# A helical minibinder against a barstar domain-containing protein

The starting design, a 74-residue minibinder, lies against the helices of a barstar domain-containing protein from a Gammaproteobacteria bacterium. Binding outcomes here, like the structures, are computed predictions that no experiment has tested.

Target sequence: MKLIVSTFLLIGSFSYAQFALADCNYPKMNMDFPNGATATMEEMVAAQTSFKAYNANMDAYLDCLDNELSQVSEELDIYPDIKKLNNQKYDAAVDVLTKAADEWNAAVRAYKAQ

Starting binder: DDEEEDRSGLNEPEGAKPMSPAELQALVAAHDSIEEVIDEVAAFHGRRGASKAALSNAVALVRILWKRKRRQQQ

Folding the sequences together gives this model.
Amino acid sequence: MKLIVSTFLLIGSFSYAQFALADCNYPKMNMDFPNGATATMEEMVAAQTSFKAYNANMDAYLDCLDNELSQVSEELDIYPDIKKLNNQKYDAAVDVLTKAADEWNAAVRAYKAQ
Amino acid sequence: DDEEEDRSGLNEPEGAKPMSPAELQALVAAHDSIEEVIDEVAAFHGRRGASKAALSNAVALVRILWKRKRRQQQ
Repeated sequence: MKLIVSTFLLIGSFSYAQFALADCNYPKMNMDFPNGATATMEEMVAAQTSFKAYNANMDAYLDCLDNELSQVSEELDIYPDIKKLNNQKYDAAVDVLTKAADEWNAAVRAYKAQ
Repeated sequence: DDEEEDRSGLNEPEGAKPMSPAELQALVAAHDSIEEVIDEVAAFHGRRGASKAALSNAVALVRILWKRKRRQQQ
């Protein structure tokens, strides 16, 4: 019983140290998409530039999540729980980006219809 | 140049419409090779006369959707 507790503490300490390494920063969208129906070309170009940067930042966030998971031993009893949380963050980020891409496409469509 | 790429898609008629994220997700799900997906996206955008910016954005999203697909298959 005492040895089992010590083993869990060592695994927990090892996992805690890995959790403290290279925390992934969730990217902030630094702009609102313009109303394409009223936007100037200059406003649309600035927004497209910001959206490309957001895409790149999100791709880097996903790479960070991949790296975090790669640093965790698959032999750990808690590995499935760590992977599940990592997958949830991954899926949430992809869903947000996909929705943002739809909104951007709609803004461009409205701009072209002016 | 990224600024010129950004401008080119904005002057084109509405008919130069990119693949939607939903269409890209379906394409990613249907293929075993990311290269096949990217080739089909490029062909689709080429036939519609879509801008380099629209193609670049679509390919970037395909790569992200492909990463998620690989994670879900592990």

The binder's helix 1 sets Leu10 among the target's Met41, Met44, Val45, Val108 and Tyr111. A loop passes target Lys112, and Pro21 in helix 2 rests near target Ala101. Helix 4 lays Ile64, Lys67, Arg68 and Arg71 across a patch where acidic residues surround target Tyr90 and Val94.

Every mutation is in the binder, and each variant is compared with the parent sequence, the best design up to that point.

## The charged contacts of helices 4 and 1

What does Leu61Gln + Arg71Val do? Leu61 grazes target Leu97, Thr98 and Ala101, while Arg71 pairs with target Asp66, hydrogen-bonds to Asn86 and Asn87, and lies against Tyr90. Predicted affinity is far lower, and no reliable binding pose emerges. Valine cannot make arginine's polar contacts, a plausible cause, though Gln61 may contribute.

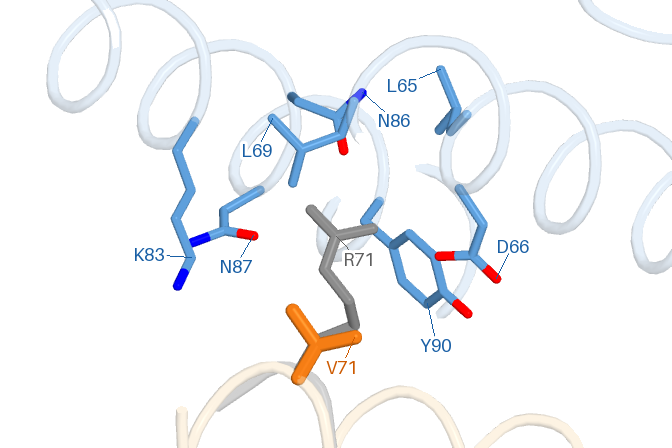
Arg71Val, with the variant laid onto the earlier pose, shows the old side chain in gray, the new in orange, and target residues including Asp66, Asn86, Asn87 and Tyr90 in blue. Dashes in these pictures mark polar contacts in a single prediction; some don't hold up in repeat predictions, and the text doesn't count them.

How does Lys17Gly + Lys67Ala + Arg68Tyr fare? Lys17 sits near the like-charged target Arg109. Lys67 forms salt bridges with target Asp59 and Asp63, Arg68 forms one with Asp95, and both touch Tyr90. The combination is predicted to be neutral. Ala67 makes little contact, but Tyr68 packs against target Tyr90 and Val94 and hydrogen-bonds to Asp91. That fit, and relief of the repulsion at position 17, may offset the lost salt bridges.

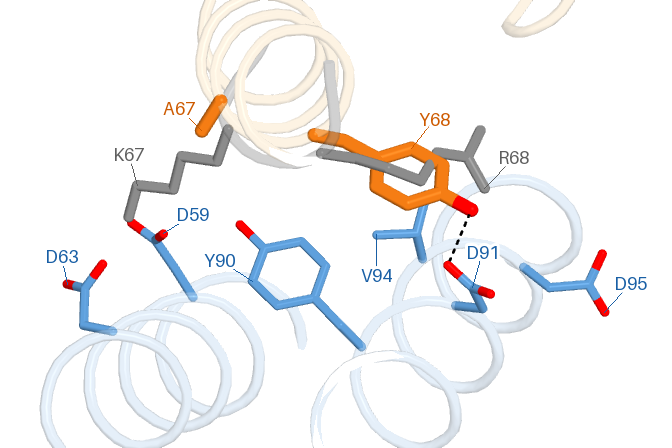
Arg68Tyr and Lys67Ala appear with target Asp59, Asp63, Tyr90, Asp91, Val94 and Asp95.

What follows from Glu5Asp? Glu5 forms a salt bridge with target Lys52. Predicted affinity is about the same. The shorter Asp5 has no lasting contact, so this bridge seems dispensable, perhaps because binder Asp6 also pairs with Lys52.

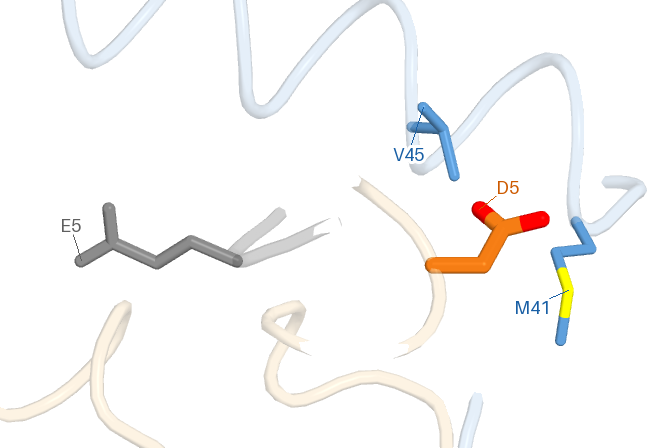
Glu5Asp is shown near target Met41 and Val45, with the old binder laid onto the new pose.

What about Lys67Phe + Gln74Val? Lys67 pairs with target Asp59 and Asp63, and Gln74 has a backbone hydrogen bond with target Lys83. The variant comes out far behind in the prediction. Phe67 only brushes target Tyr90, Val74 only brushes Lys83, and binder Ile64 leaves Asp59. An oily ring probably suits the acidic patch poorly.

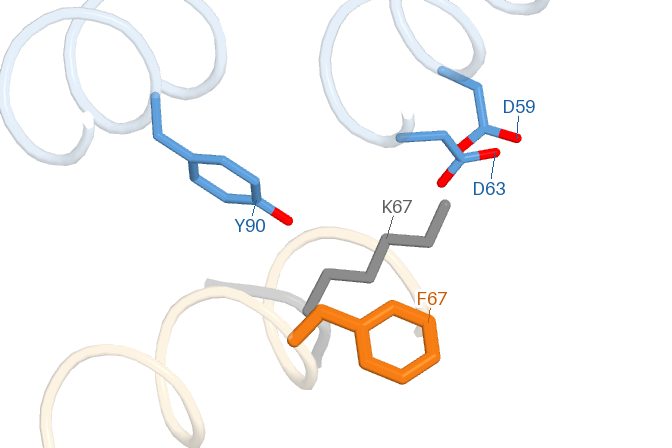
Lys67Phe is drawn beside target Asp59, Asp63 and Tyr90.

And Lys67Leu alone, at the same pair of target aspartates? The result is a large predicted loss. Leu67 scarcely reaches target Tyr90, and distant helix 1 contacts slip too. Since the Ala67 variant holds level, missing salt bridges may not be the whole explanation: either its companion mutations compensate, or a bulky nonpolar group here carries an extra cost.

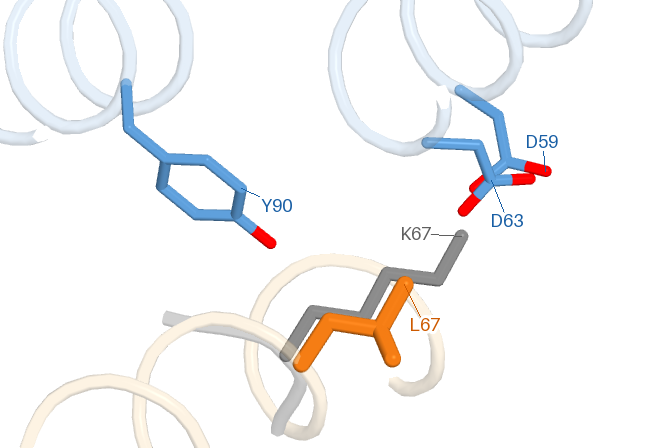
Lys67Leu faces target Asp59, Asp63 and Tyr90.

## The loop and the flanking helices

What comes of Asp2Ser + Glu14Ser + Ala16Val? All three sit at the fringe, Asp2 by target Lys52, Glu14 by Arg109 and Lys112, and Ala16 by Lys112. Predicted affinity is higher, and this variant becomes the parent sequence. Ser14 packs against Lys112 and binder Lys17 no longer crowds Arg109, while Ser2 and Val16 remain peripheral. The loop may settle better, but no single mutation can be credited.

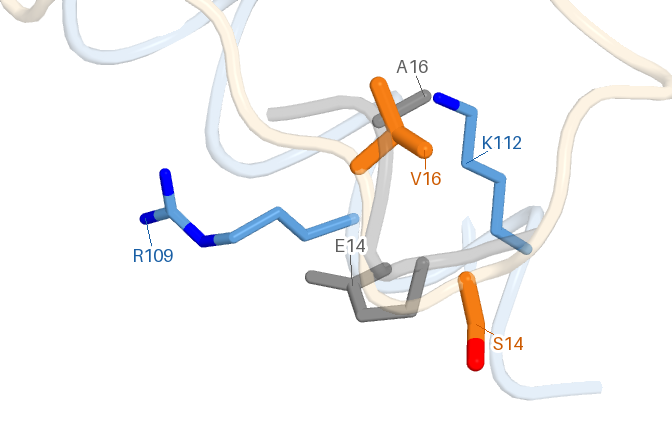
Glu14Ser and Ala16Val are shown with target Arg109 and Lys112.

How does Leu10Phe + Leu65Ile + Gln74Pro compare? Leu10 occupies the target's hydrophobic patch around Met44, Leu65 skims target Val94 and Thr98, and Gln74 bonds to Lys83. The prediction is essentially unchanged. Phe10 keeps leucine's partners and adds target Trp104, Ile65 stays marginal, and Pro74 loses contact. The patch seems to accommodate a larger nonpolar group.

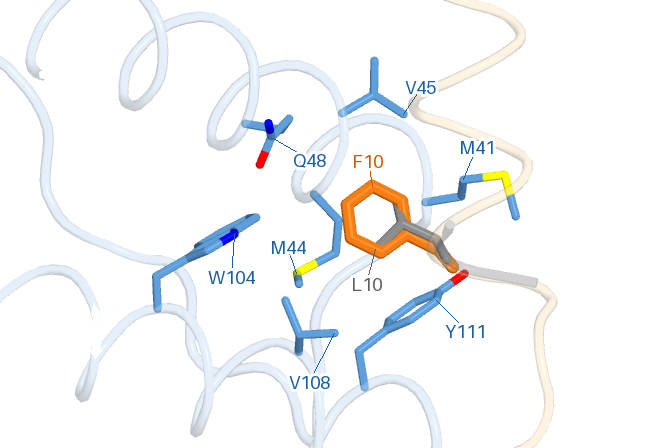
Leu10Phe sits among target Met41, Met44, Val45, Trp104, Val108 and Tyr111.

What is the effect of Asp6Gln + Arg7Ile + Arg71Leu? Asp6 engages target Gln48 and Lys52, Arg7 leans on Met41, and Arg71 bonds to Asp66, Asn86 and Asn87. The set is predicted to be deleterious. Gln6 hydrogen-bonds to target Thr49 instead, Ile7 keeps Met41, and Leu71 merely packs against Asn87 and Tyr90. The lost polar contacts probably outweigh a new salt bridge from binder Asp1 to target Lys52.

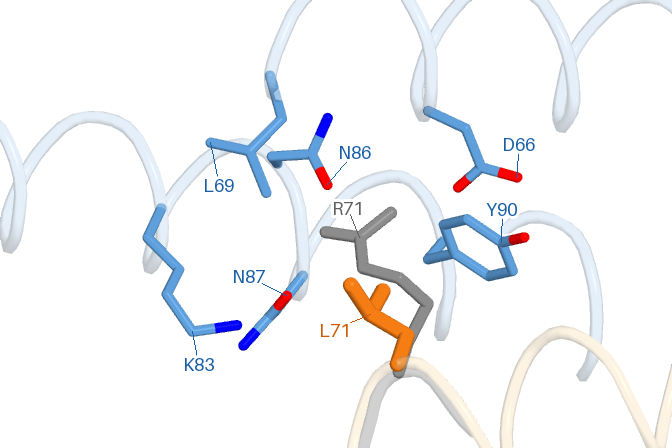
Arg71Leu is drawn with target Asp66, Asn86, Asn87 and Tyr90.

What does Pro18Trp change? Pro18 only grazes target Asn105. The mutation is predicted to be neutral and is not kept. Trp18 packs against target Asn105 and Val108, but binder Leu10, Glu12 and Leu61 each give up some packing, which may cancel the benefit.

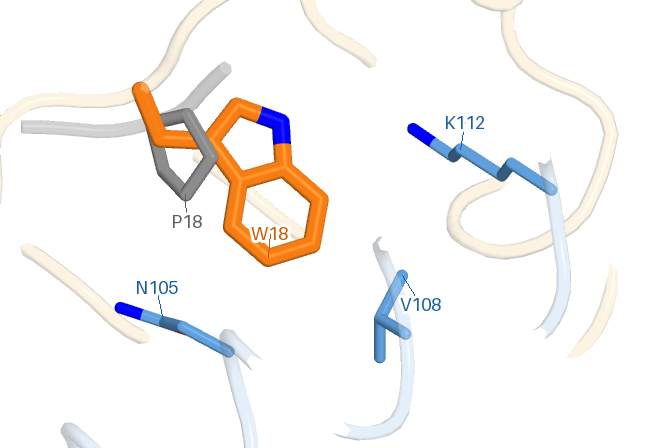
Pro18Trp appears beside target Asn105, Val108 and Lys112.

What happens with Asp6Leu + Glu12Phe + Lys67His? The original residues form salt bridges with target Lys52, Lys112 and the Asp59/Asp63 pair, respectively. This variant is predicted to destabilize the complex greatly. Leu6 packs against target Val45 and Gln48, Phe12 against Val108 and Lys112, and His67 hydrogen-bonds to Asp66. These contacts apparently cannot replace charge pairing across the interface.

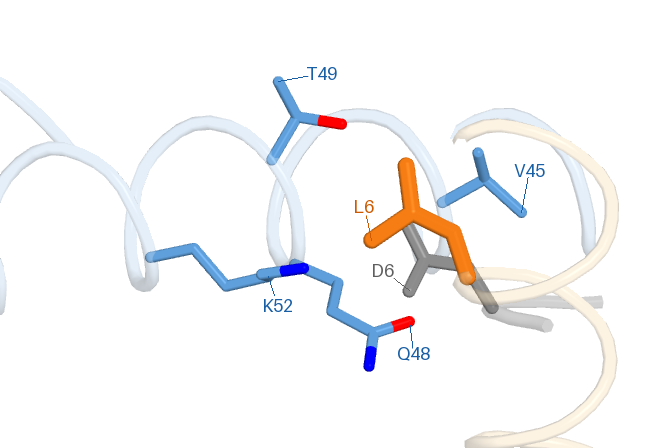
Asp6Leu is shown with target Val45, Gln48, Thr49 and Lys52.

And Asn11Lys + Pro18Trp? Asn11 lightly touches target Met41, as Pro18 does Asn105. The pair gives a predicted gain and joins the parent sequence. Lys11 packs against Met41, presumably through its hydrocarbon stem, and Trp18 again covers Asn105 and Val108. Because Pro18Trp alone is neutral, Lys11 appears to make the difference, by itself or in concert with the tryptophan.

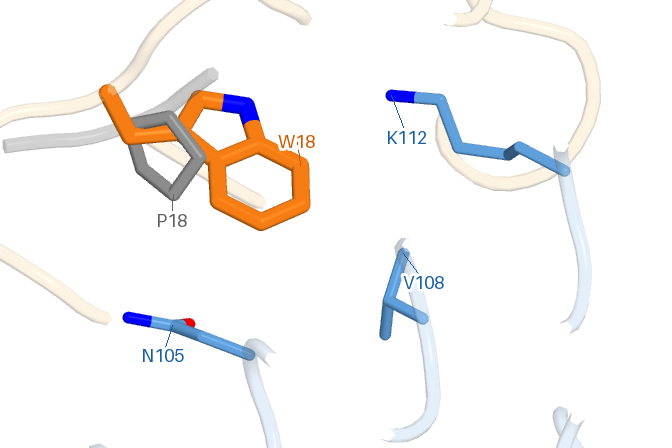
Pro18Trp is drawn in this variant with target Asn105, Val108 and Lys112.

Where does Pro13Glu + Asn57Ala land? Pro13 has a backbone hydrogen bond with target Lys112, and Asn57 a hydrogen bond with target Gln48. It lands far behind in the prediction. Glu13 hardly touches Lys112 and Ala57 has no steady partner. Either lost bond could matter, as could the loop rigidity that proline supplies.

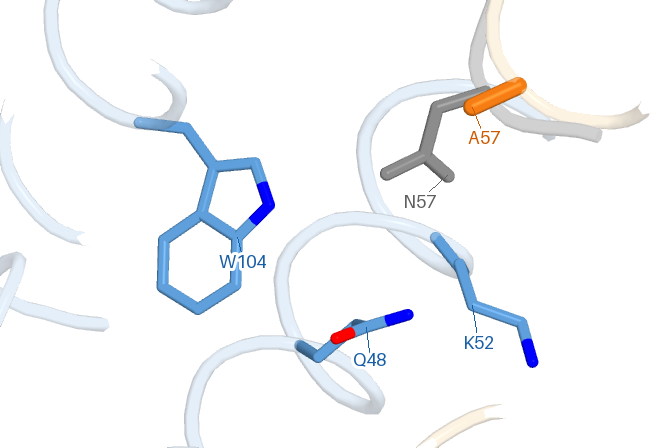
Asn57Ala appears near target Gln48, Lys52 and Trp104.

What does Ser2Asp + Val16Ala do? It restores two starting residues where the parent just skirts target Lys52 and Lys112. Predicted affinity is much lower. Neither restored residue holds a contact, and binder Glu3 leaves target Val45. Ser2, Val16 or both evidently matter, although their faint contacts do not explain why.

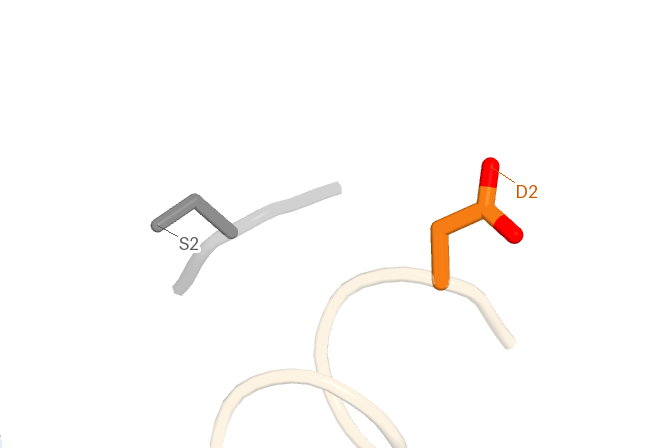
Ser2Asp is shown with the old binder laid onto the new pose and no target residue near enough to draw.

## Helix 4 and the surroundings of Leu10

How does Leu65Glu + Arg71Leu turn out? Leu65 borders target Val94 and Thr98, and Arg71 ties together target Asp66, Asn86 and Asn87. The predicted loss is large, with no dependable pose. Leucine cannot make those polar bonds, and Glu65 may add unwelcome negative charge near an acidic surface.

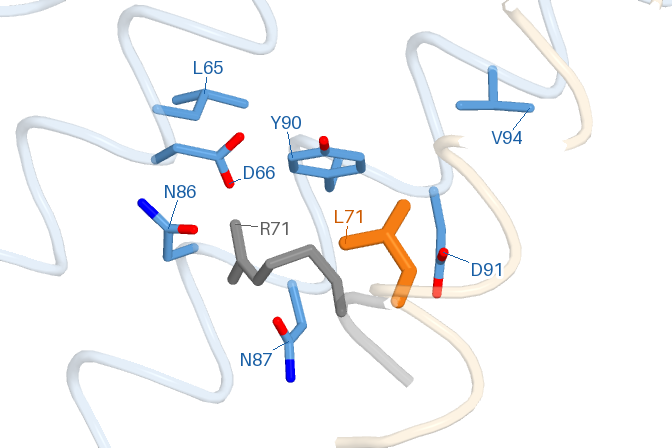
Arg71Leu is laid onto the earlier pose beside target Asp66, Asn86, Asn87 and Tyr90.

What about Arg7Ile + Glu12Leu? In this parent, Arg7 touches target Met41 and pairs with Glu42, while Glu12 pairs with target Lys112. The variant is predicted to be strongly deleterious. Leu12 makes little contact, and Ile7 enters the hydrophobic patch as binder Leu10 loses target Met44 and Val45. Helix 1 seems to shift, also breaking the bridge from binder Asp6 to target Lys52.

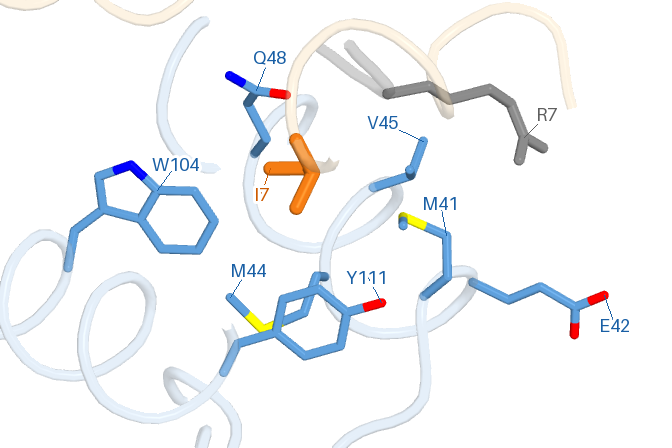
Arg7Ile sits among target Met41, Glu42, Met44, Val45, Trp104 and Tyr111.

What results from Arg7Tyr + Pro13Gln + Leu65His? Arg7 contacts target Met41 and Glu42, Pro13 bonds to Lys112, and Leu65 lies at the edge of Val94 and Thr98. Predicted affinity falls sharply. The model finds no trustworthy pose, so there are no new contacts to apportion the blame.

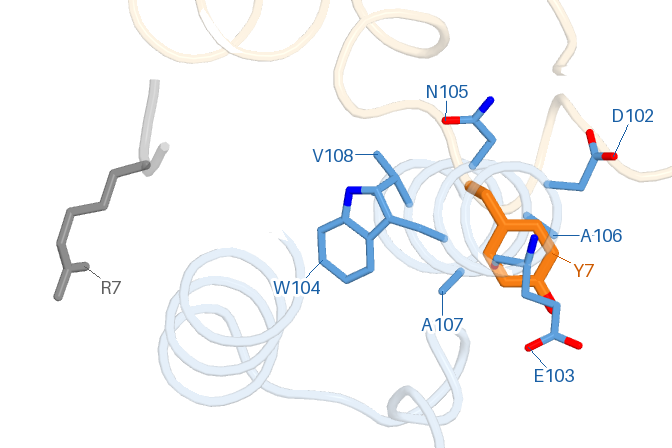
Arg7Tyr is laid onto the earlier pose near target Trp104, Asn105 and Val108.

What does Gly9Met do? Gly9 has no stable target contact in this parent. The mutation is predicted to stabilize the complex and is carried forward. Met9 packs against target Gln48, and binder Arg7 now reaches Val45. Methionine probably fills unused space, and it may also firm up helix 1, since it favors helices more than glycine does.

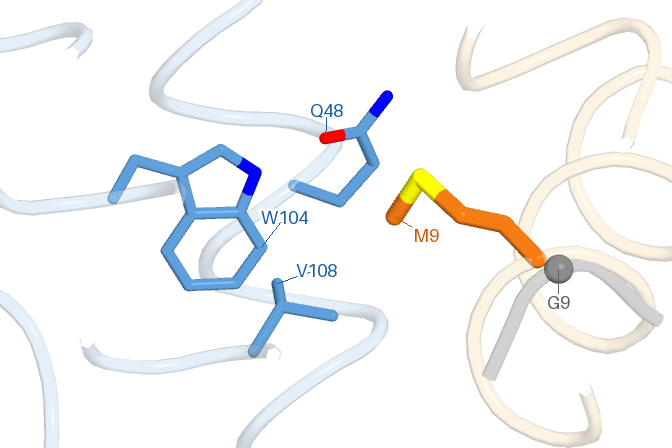
Gly9Met is drawn with target Gln48, Trp104 and Val108.

How does Arg7Tyr + Leu10Tyr + Glu12Asp fare? Arg7 lies against target Met41 and Val45, Leu10 fills the hydrophobic patch, and Glu12 both packs and pairs with Lys112. The variant trails far behind in the prediction. Tyr7 keeps only Val45, and Asp12 only the salt bridge. Tyr10 hydrogen-bonds to the backbone of target Met44 but loses Met41 and Val108. Given the neutral Phe10 variant, the hydroxyl may be a poorer fit than the ring, though the other mutations could be responsible.

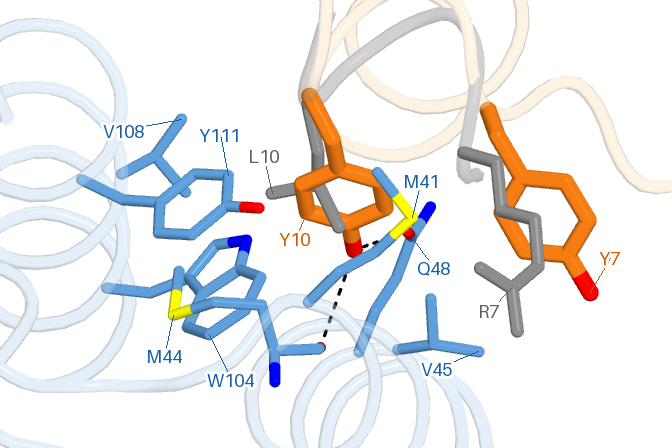
Leu10Tyr and Arg7Tyr appear with target Met41, Met44, Val45, Val108 and Tyr111.

And Glu12Asn + Leu61Tyr? Glu12 pairs with target Lys112, while Leu61 brushes target Asn55, Leu97, Thr98 and Ala101. The outcome is a large predicted loss. Asn12 has only a backbone hydrogen bond with Lys112, and Tyr61 packs against Leu97 and hydrogen-bonds to Thr98. Binder Arg7, Met9 and Ser14 all lose packing, suggesting that the missing charge or the added bulk unsettles helix 1 and the loop.

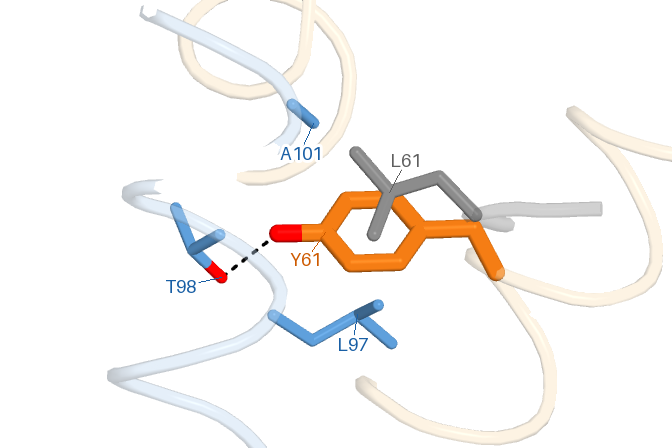
Leu61Tyr is shown beside target Leu97, Thr98 and Ala101.

## The whole interface

The best design carries Asp2Ser + Gly9Met + Asn11Lys + Glu14Ser + Ala16Val + Pro18Trp. Its predicted affinity is far higher than that of the starting design, and its interface is modelled with confidence.

Final binder: DSEEEDRSMLKEPSGVKWMSPAELQALVAAHDSIEEVIDEVAAFHGRRGASKAALSNAVALVRILWKRKRRQQQ

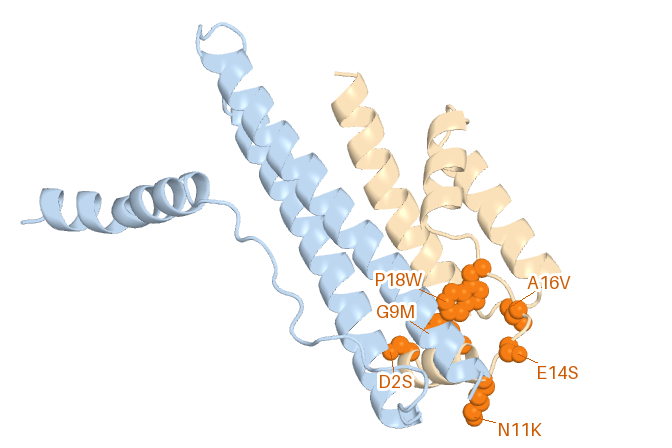
The final complex shows the target in pale blue, the binder in pale orange, and side chains that differ from the start as orange spheres.

Against the target's acidic patch, the predictions favor keeping binder helix 4 as it starts: nonpolar Ile64 and positively charged Lys67, Arg68 and Arg71. Bulky nonpolar residues at 67 are disfavored, and every variant lacking Arg71 falls behind, though always with other mutations present. Tyr68 is tolerated in one combination.

At the target's hydrophobic patch, the predictions favor a nonpolar residue at binder position 10, either leucine or possibly phenylalanine, with Met9, Lys11 and Trp18 packing nearby. They also favor keeping Ser2, Ser14 and Val16 together. Around this patch, binder Asp6, Arg7, Glu12, Pro13 and Asn57 supply polar contacts and packing, and combinations that replace them consistently show predicted losses. The modelled gains come from building up lightly used positions at the rim, whereas trading the established charged contacts for hydrophobic bulk is best avoided.